Mutating a minibinder against a DUF5667 domain-containing protein

The target is a DUF5667 domain-containing protein: MKFINSLIAIVFLSLSLTYAQNSVSPDNTLIKYYSAFLSLNLTHALDEARIIYHLSKEPSFRKDLMENEINKINQRIKDANADIANIIINTTDSKKNEIDKSLKSIDEHLAQVILDINAIHLKLKNDESISKLISDIYAQIDKAENKDHLELKRILNLKSSEDPLLVIPE

The starting minibinder: LEELKEILSRLPRRQAYEFLRNLKRGKDYIIDRMEFRRYMGLDDDPDAEERIERTRRLKRRFFRELVEVVEN

Co-folded model of the target and the binder:
């Protein structure tokens, strides 16, 4: 009973939010999707960072496998930066001022991820441990998504950003 | 679906294709998680494979309609 009621409430809430979004500015609708894409890219990058961390602890650690996984994280960061740019383009000037601090913080965290990736390449060349850098990559992405992006969503009133990721089209 | 068709119709063609790519990646991620859960034994529903395949069919039809909007 509770599970069924929860599903009905989730479906109803999703329909209500969709209706409200259609009654509001088209820019807010685009921001909803670009914010969902940003969350997807950063969440996927967190998953990949966990995989890399476990690979780095294996006795028969393979550099080619590590390079492939690091390239995936690098691509996720590029895609995340594109999502941020699309959020900015579709945000009103007054709202841009309100989210500026969060945007700068996200940018700094993602820039640090790129620096950490570059440092990992050097350490792999020198057969040095990379686990500390991998942990920092995870921490930086986690702060970008679960702190700064969350605050950005609060300011932009994007409560339903996860719904596009969980809804299966009928 | 009508919301997405409206968005795609007003975006420049290059941006519309990029938007579709991102949306597809999001739906593919959901399917990948469903398959991963089944592989790990976290989803022992006897209908799990059919549910995954039905989701793939719906996704393909869904994106076919959206691609038509971008290309027309």
């Amino acid at each position: 009973m509770k599970f069924i009621n929860s599903l009905i409430a989730i479906v109803f809430l999703s329909l209500s939010l969709t209706y409200a979004q259609n009654s509001v500015s088209p820019d807010n609708t685009l921001i909803k999707y670009y914010s969902a894409f940003l969350s997807l890219n950063l969440t996927h990058a967190l998953d990949e960072a966990r995989i890399i961390y476990h690979l780095s602890k294996e006795p028969s650690f393979r550099k080619d496998l590590m390079e492939n996984e690091i390239n995936k994280i690098n691509q996720r960061i590029k895609d995340a930066n594109a999502d941020i740019a699309n959020i900015i383009i579709n945000t009103t000037d007054s709202k841009k001022n309100e989210i500026d601090k969060s945007l700068k913080s996200i940018d700094e965290h993602l820039a640090q991820v790129i620096l950490d990736i570059n440092a990992i390449h050097l350490k792999l060349k020198n057969d040095e441990s990379i686990s500390k850098l991998i942990s920092d990559i995870y921490a930086q992405i986690d702060k970008a998504e679960n702190k700064d992006h969350l605050e950005l969503k609060r300011i932009l009133n994007l409560k339903s950003s996860e719904d596009p990721l969980l809804v299966i089209p009928e | 679906l009508e919301e997405l068709k409206e968005i795609l119709s007003r975006l420049p063609r290059r941006q519309a294709y990029e938007f579709l790519r991102n949306l597809k990646r999001g739906k593919d991620y959901i399917i990948d998680r469903m398959e991963f859960r089944r592989y790990m034994g976290l989803d022992d529903d006897p209908d799990a494979e059919e549910r995954i395949e039905r989701t793939r069919r719906l996704k393909r039809r869904f994106f076919r309609e959206l691609v038509e909007v971008v290309e027309n």

Every structure and binding outcome here is a computed prediction, not a measurement.

The first mutant changes the binder's leucine 4 and phenylalanine 19 to tryptophan, and leucine 58 to phenylalanine. Once these are introduced, the predicted interaction weakens. Originally, Leu4 rests on target Tyr33, Phe19 on target Tyr33, Tyr34 and Phe37, and Leu58 on target Glu170. Larger rings may crowd these sites, but the mutant cannot be placed reliably. The starting design remains the template, the best design so far.

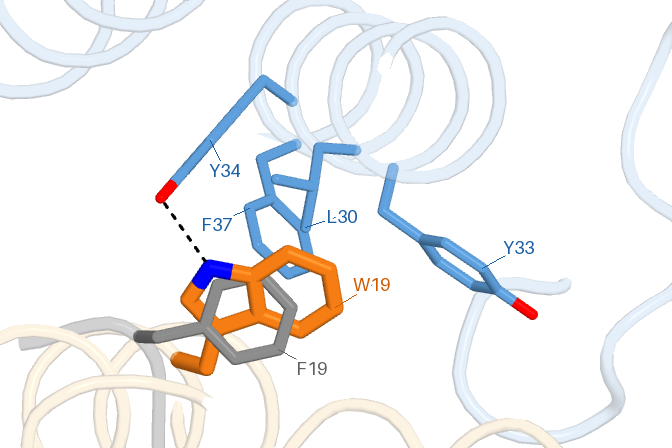
Phenylalanine 19 to tryptophan, with the old side chain gray, the new one orange, and target Leu30, Tyr33, Tyr34 and Phe37 blue. Here and below, any dashes link polar atoms that lie close in one sampled model; the description keeps to bonds found in a majority of the models.

With phenylalanine 19 changed to arginine, arginine 25 to glutamate and arginine 61 to tyrosine, the binder is predicted to associate less readily. No dependable pose emerges. Plausibly, Arg19 brings charge into an aromatic patch, while Glu25 turns a salt bridge with target Asp79 into repulsion.

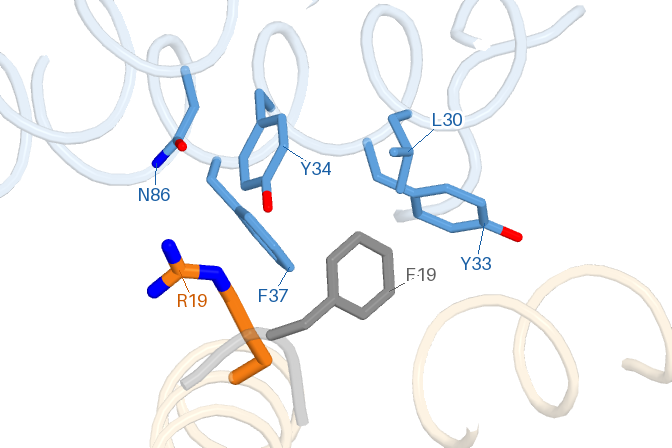
Phenylalanine 19 to arginine, near target Tyr33, Tyr34, Phe37 and Asn86.

Relative to the template, phenylalanine 62 to leucine is predicted to favor complex formation. Phe62 lies against target Pro169, whereas Leu62 only grazes it, so the contacts do not explain the gain. This mutant becomes the template.

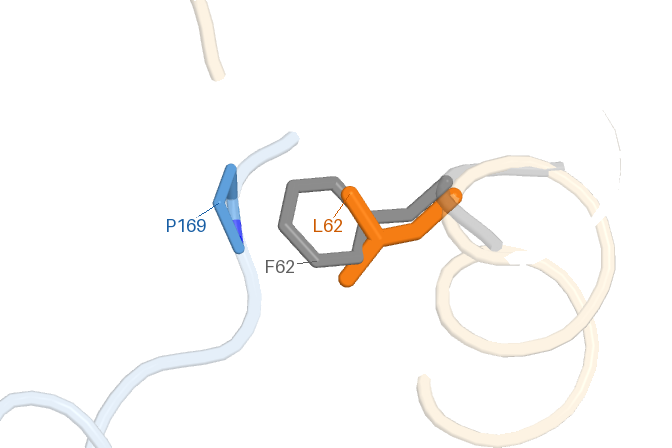
Phenylalanine 62 to leucine beside target Pro169, with the old binder overlaid on the new pose.

Predicted binding after mutating arginine 10 to lysine and lysine 59 to tyrosine is weaker. In the template, Arg10 forms a salt bridge with target Asp27, and Lys59 brushes target Ile168. Lys10 keeps the charge with less reach, but the mutant's placement is too uncertain to show whether that matters.

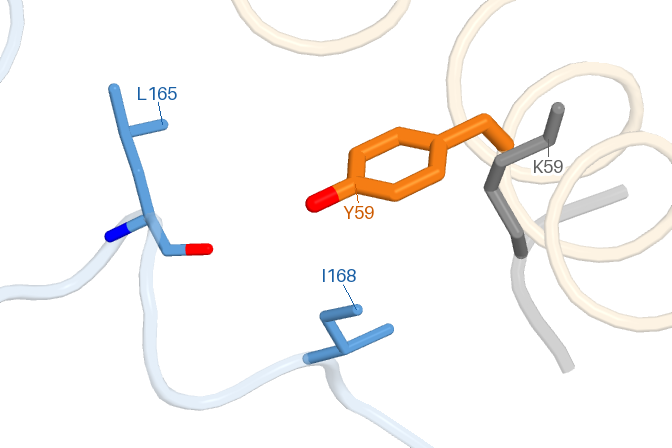
Lysine 59 to tyrosine, near target Leu165 and Ile168.

Once phenylalanine 19 becomes leucine and asparagine 22 becomes valine, the modelled interaction weakens. Phe19 nestles among target Leu30, Tyr33, Tyr34 and Phe37, and Asn22 also meets that Phe37. Leucine lacks a ring's broad face and valine suits helices poorly, so either could contribute, though no convincing pose is available to check.

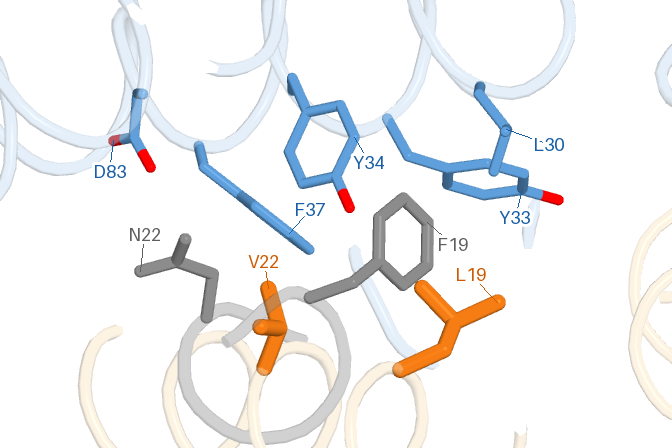
Phenylalanine 19 to leucine and asparagine 22 to valine, facing target Tyr33, Tyr34 and Phe37.

The next mutant changes glutamate 3 to phenylalanine, isoleucine 7 to valine and leucine 23 to phenylalanine. It is expected to associate far less readily. In the first helix, Glu3 pairs with target Lys32 and hydrogen-bonds to target Tyr33, a ring that the binder's Ile7 and Leu23 also touch. The new contacts are unresolved, but a phenylalanine side chain can supply neither polar interaction.

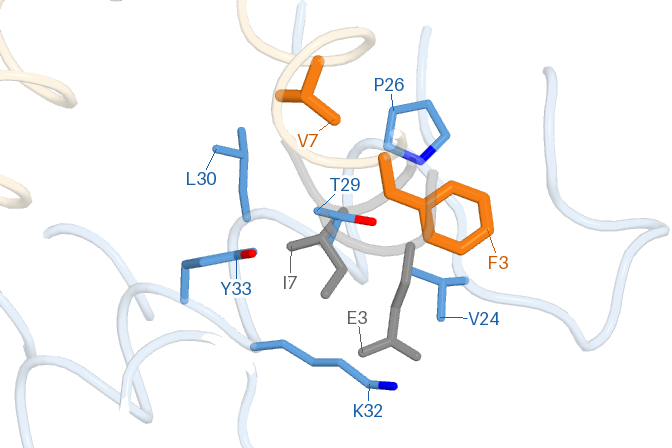
Glutamate 3 to phenylalanine and isoleucine 7 to valine, near target Thr29, Leu30, Lys32 and Tyr33.

Relative to the template, arginine 13 to lysine leaves predicted complex formation about the same. Neither side chain at this second-helix position holds a lasting contact with the target, and Arg13 stays.

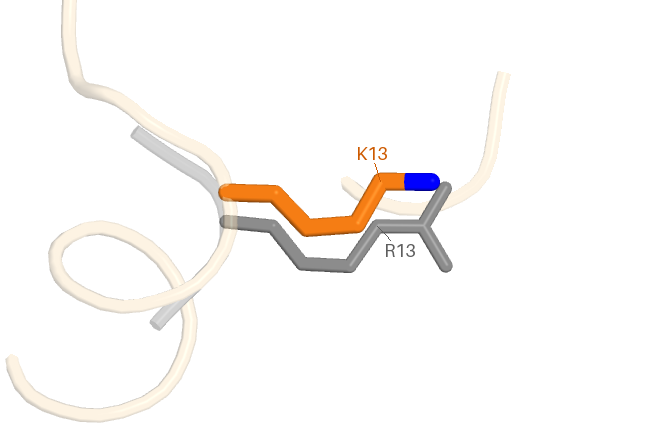
Arginine 13 to lysine, with no target residue close enough to draw.

Computed binding after mutating leucine 1 to tyrosine, phenylalanine 19 to histidine and asparagine 72 to leucine is weaker. The template's end residues hardly engage the target, so the smaller, more polar His19 is the likeliest cause, although this mutant finds no trustworthy pose.

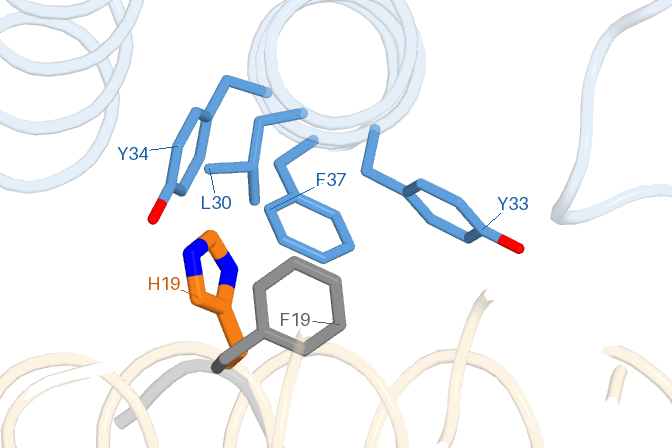
Phenylalanine 19 to histidine, overlaid on the template's pose beside target Leu30, Tyr33, Tyr34 and Phe37.

Once asparagine 22 and leucine 58 both become alanine, the predicted interaction strengthens greatly. Ala22 keeps the contact with target Phe37, while Ala58 lets go of target Ile168 and Glu170. The binder shifts, settling Glu3 against target Tyr33 and Leu11 against target Leu30, and moving Arg25 away from the like-charged target Arg76. Smaller side chains may allow a better fit, though neither mutation is tested alone. Both enter the template.

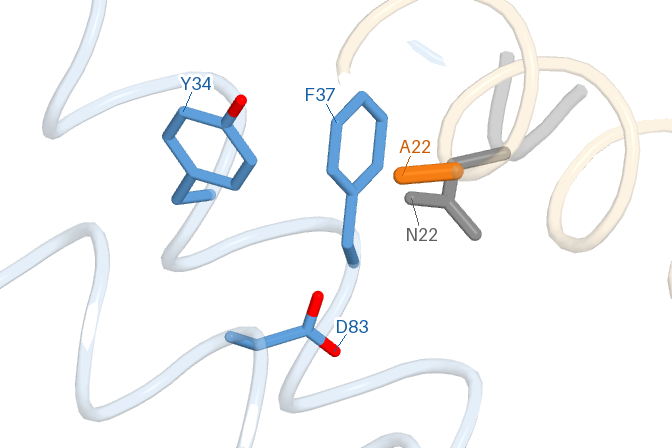
Asparagine 22 to alanine, near target Tyr34, Phe37 and Asp83.

With leucine 11 changed to threonine, lysine 27 to methionine and threonine 55 to isoleucine, the binder is predicted to associate far less readily. Ile55 gains a contact with target Ile168, but Met27 finds no partner and loop residue Thr11 loses target Leu30. The pose also moves, breaking Glu3's bonds to target Lys32 and Tyr33. These losses probably outweigh the gain.

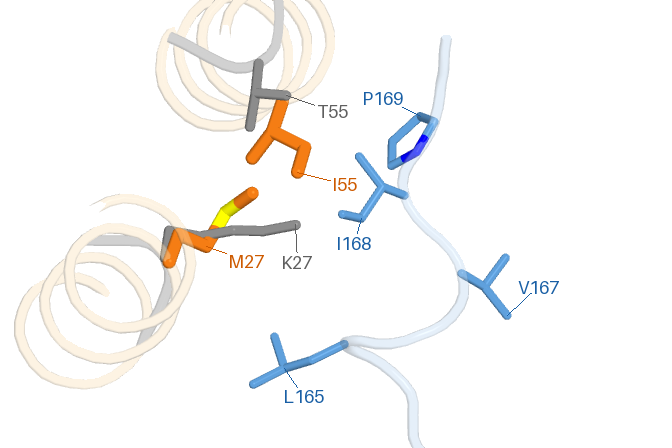
Lysine 27 to methionine and threonine 55 to isoleucine, near target Leu165, Ile168 and Pro169.

Another mutant combines glutamate 18 to aspartate, tyrosine 29 to tryptophan and arginine 54 to valine. Relative to the template, it strongly disfavors modelled complex formation. Trp29 still covers target Leu40 and His44, but hydrogen-bonds to that histidine instead of target Asp47, perhaps a poor trade. The shorter Asp18 loses a glancing contact with target Asn86, and position 54 stays out of the interface.

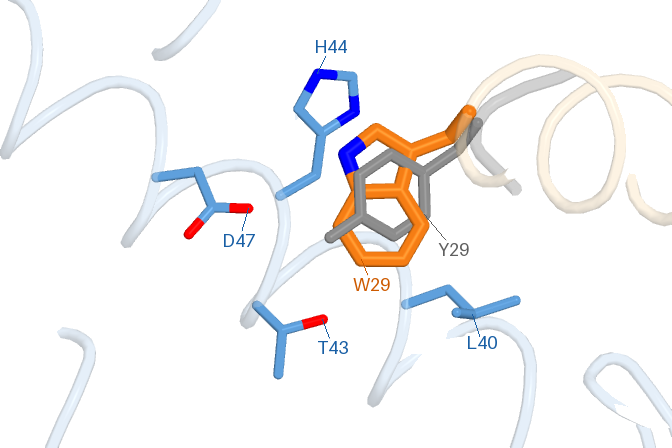
Tyrosine 29 to tryptophan, beside target Leu40, Thr43, His44 and Asp47.

Predicted binding after mutating arginine 25 to threonine, glycine 26 to serine and arginine 38 to tyrosine is stronger. Where Gly26 only skims target Leu40, Ser26 sits against target Phe37, and it may also steady the second helix. Thr25 gives up the salt bridge to target Asp79, and position 38 has no regular contact either way. All three are carried forward, their separate effects unknown.

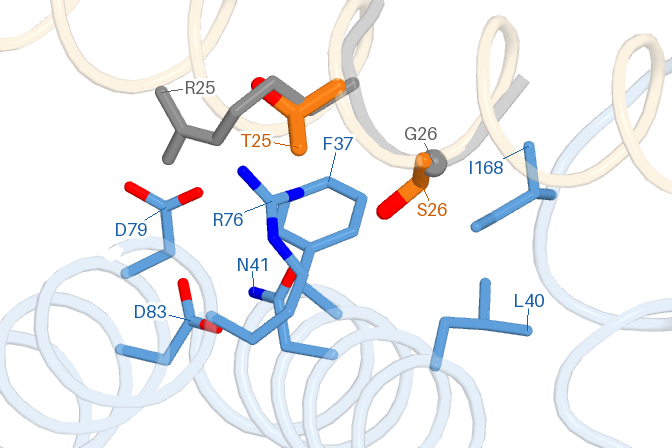
Arginine 25 to threonine and glycine 26 to serine, near target Phe37, Leu40, Arg76 and Asp79.

Once leucines 4 and 11 both become tyrosine, the computed interaction weakens sharply. They still touch target Tyr33 and Leu30, respectively, but Tyr4 loses target Pro169. The binder repositions, separating Phe19 from target Tyr34 and breaking Lys27's hydrogen bond to the target's Pro169 backbone. The rings may be too bulky here.

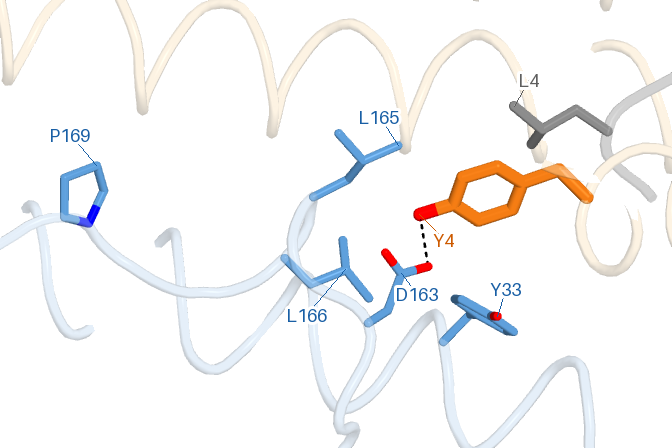
Leucine 4 to tyrosine, near target Tyr33, Leu165 and Pro169.

A mutant with leucine 23 changed to valine and tyrosine 29 to tryptophan is expected to associate far less readily. The shorter Val23 keeps target Phe37 but loses target Ile168. In an altered pose, Trp29 leaves target Leu40, Thr43 and Asp47 for target Asn41 and Arg76. The binder's Asp32 also approaches target Glu48, possibly adding repulsion.

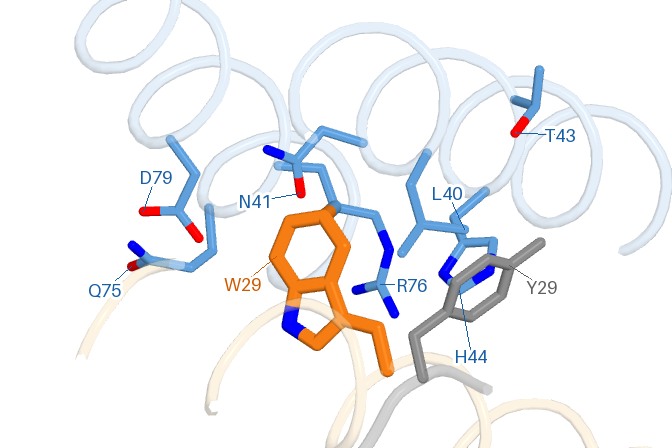
Tyrosine 29 to tryptophan, near target Leu40, Asn41, His44 and Arg76.

Next come leucine 4 to glutamate, arginine 10 to asparagine and leucine 23 to valine. Relative to the template, they strongly disfavor predicted complex formation. Glu4 hydrogen-bonds to target Tyr33 but puts charge beside the target's hydrophobic Leu165. Asn10 drops a hydrogen bond to the target's Pro26 backbone, Val23 again misses target Ile168, and as the binder moves, Tyr29 loses its bond to target Asp47. Any of these could contribute.

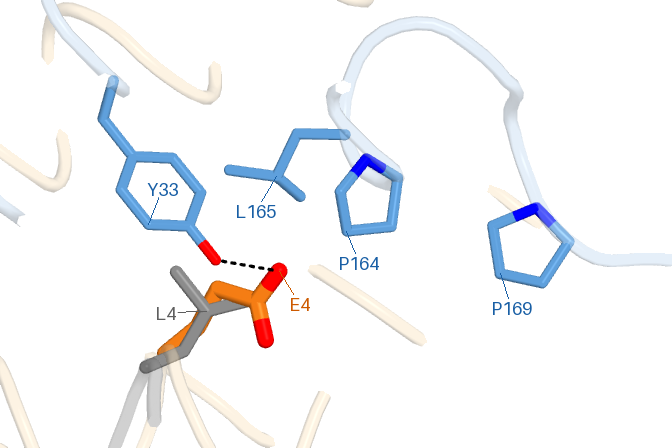
Leucine 4 to glutamate, near target Tyr33, Leu165 and Pro169.

Modelled binding after mutating lysine 27 to glutamine and tyrosine 29 to isoleucine is about the same. Gln27 bonds to the target's backbone at Leu165 instead of Pro169. Ile29 cannot bond to target Asp47 but retains target Leu40 and His44. New contacts from Ile30 to target Leu40 and from Arg33 to target Thr43 may compensate. The template is unchanged.

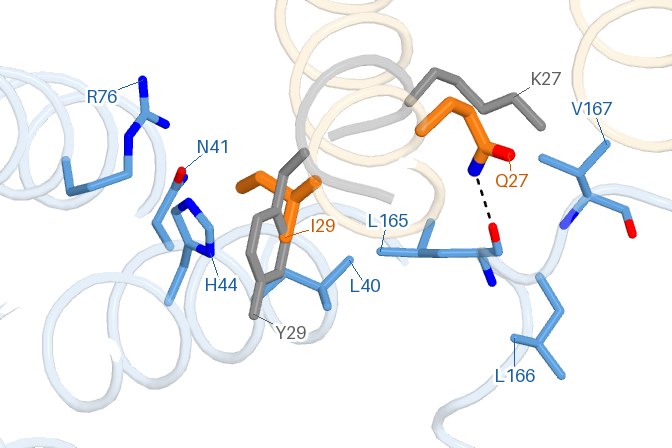
Lysine 27 to glutamine and tyrosine 29 to isoleucine, near target Leu40, His44 and Leu165.

The best design carries Ala22, Thr25, Ser26, Tyr38, Ala58 and Leu62, and is predicted to bind far better than the start: LEELKEILSRLPRRQAYEFLRALKTSKDYIIDRMEFRYYMGLDDDPDAEERIERTRRAKRRLFRELVEVVEN

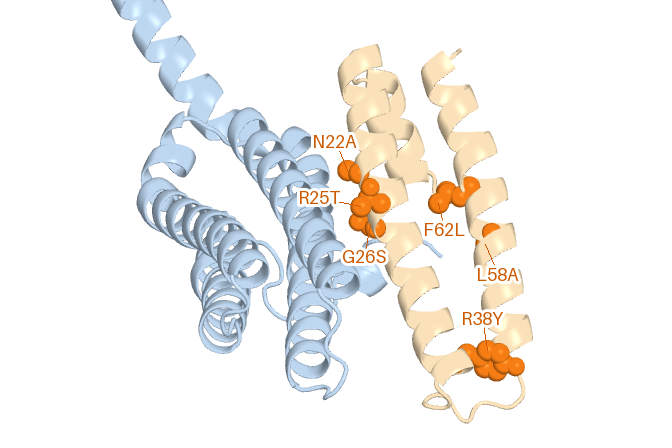
The final complex, with the target pale blue, the binder pale orange and side chains that differ from the start as orange spheres.

The predictions favor a binder that covers the target's Leu30, Tyr33, Tyr34 and Phe37 with closely fitting hydrophobic side chains: Phe19 at the center, Leu4, Ile7, Leu11 and Leu23 around it, and small residues at 22 and 26. At the edges, they favor an acidic Glu3 against target Lys32 and Tyr33, and a residue at 29 that covers target Leu40 and His44. Tyrosine does this while bonding to target Asp47, and isoleucine is tolerated alongside Gln27.

The predictions disfavor mutants that replace Phe19, put a large ring or negative charge at position 4, change Leu11 or Leu23, or install Trp29, although each of these is tested only with other mutations. Extra contact is not automatically better: some predicted gains come with smaller side chains at 58 and 62 that touch the target less.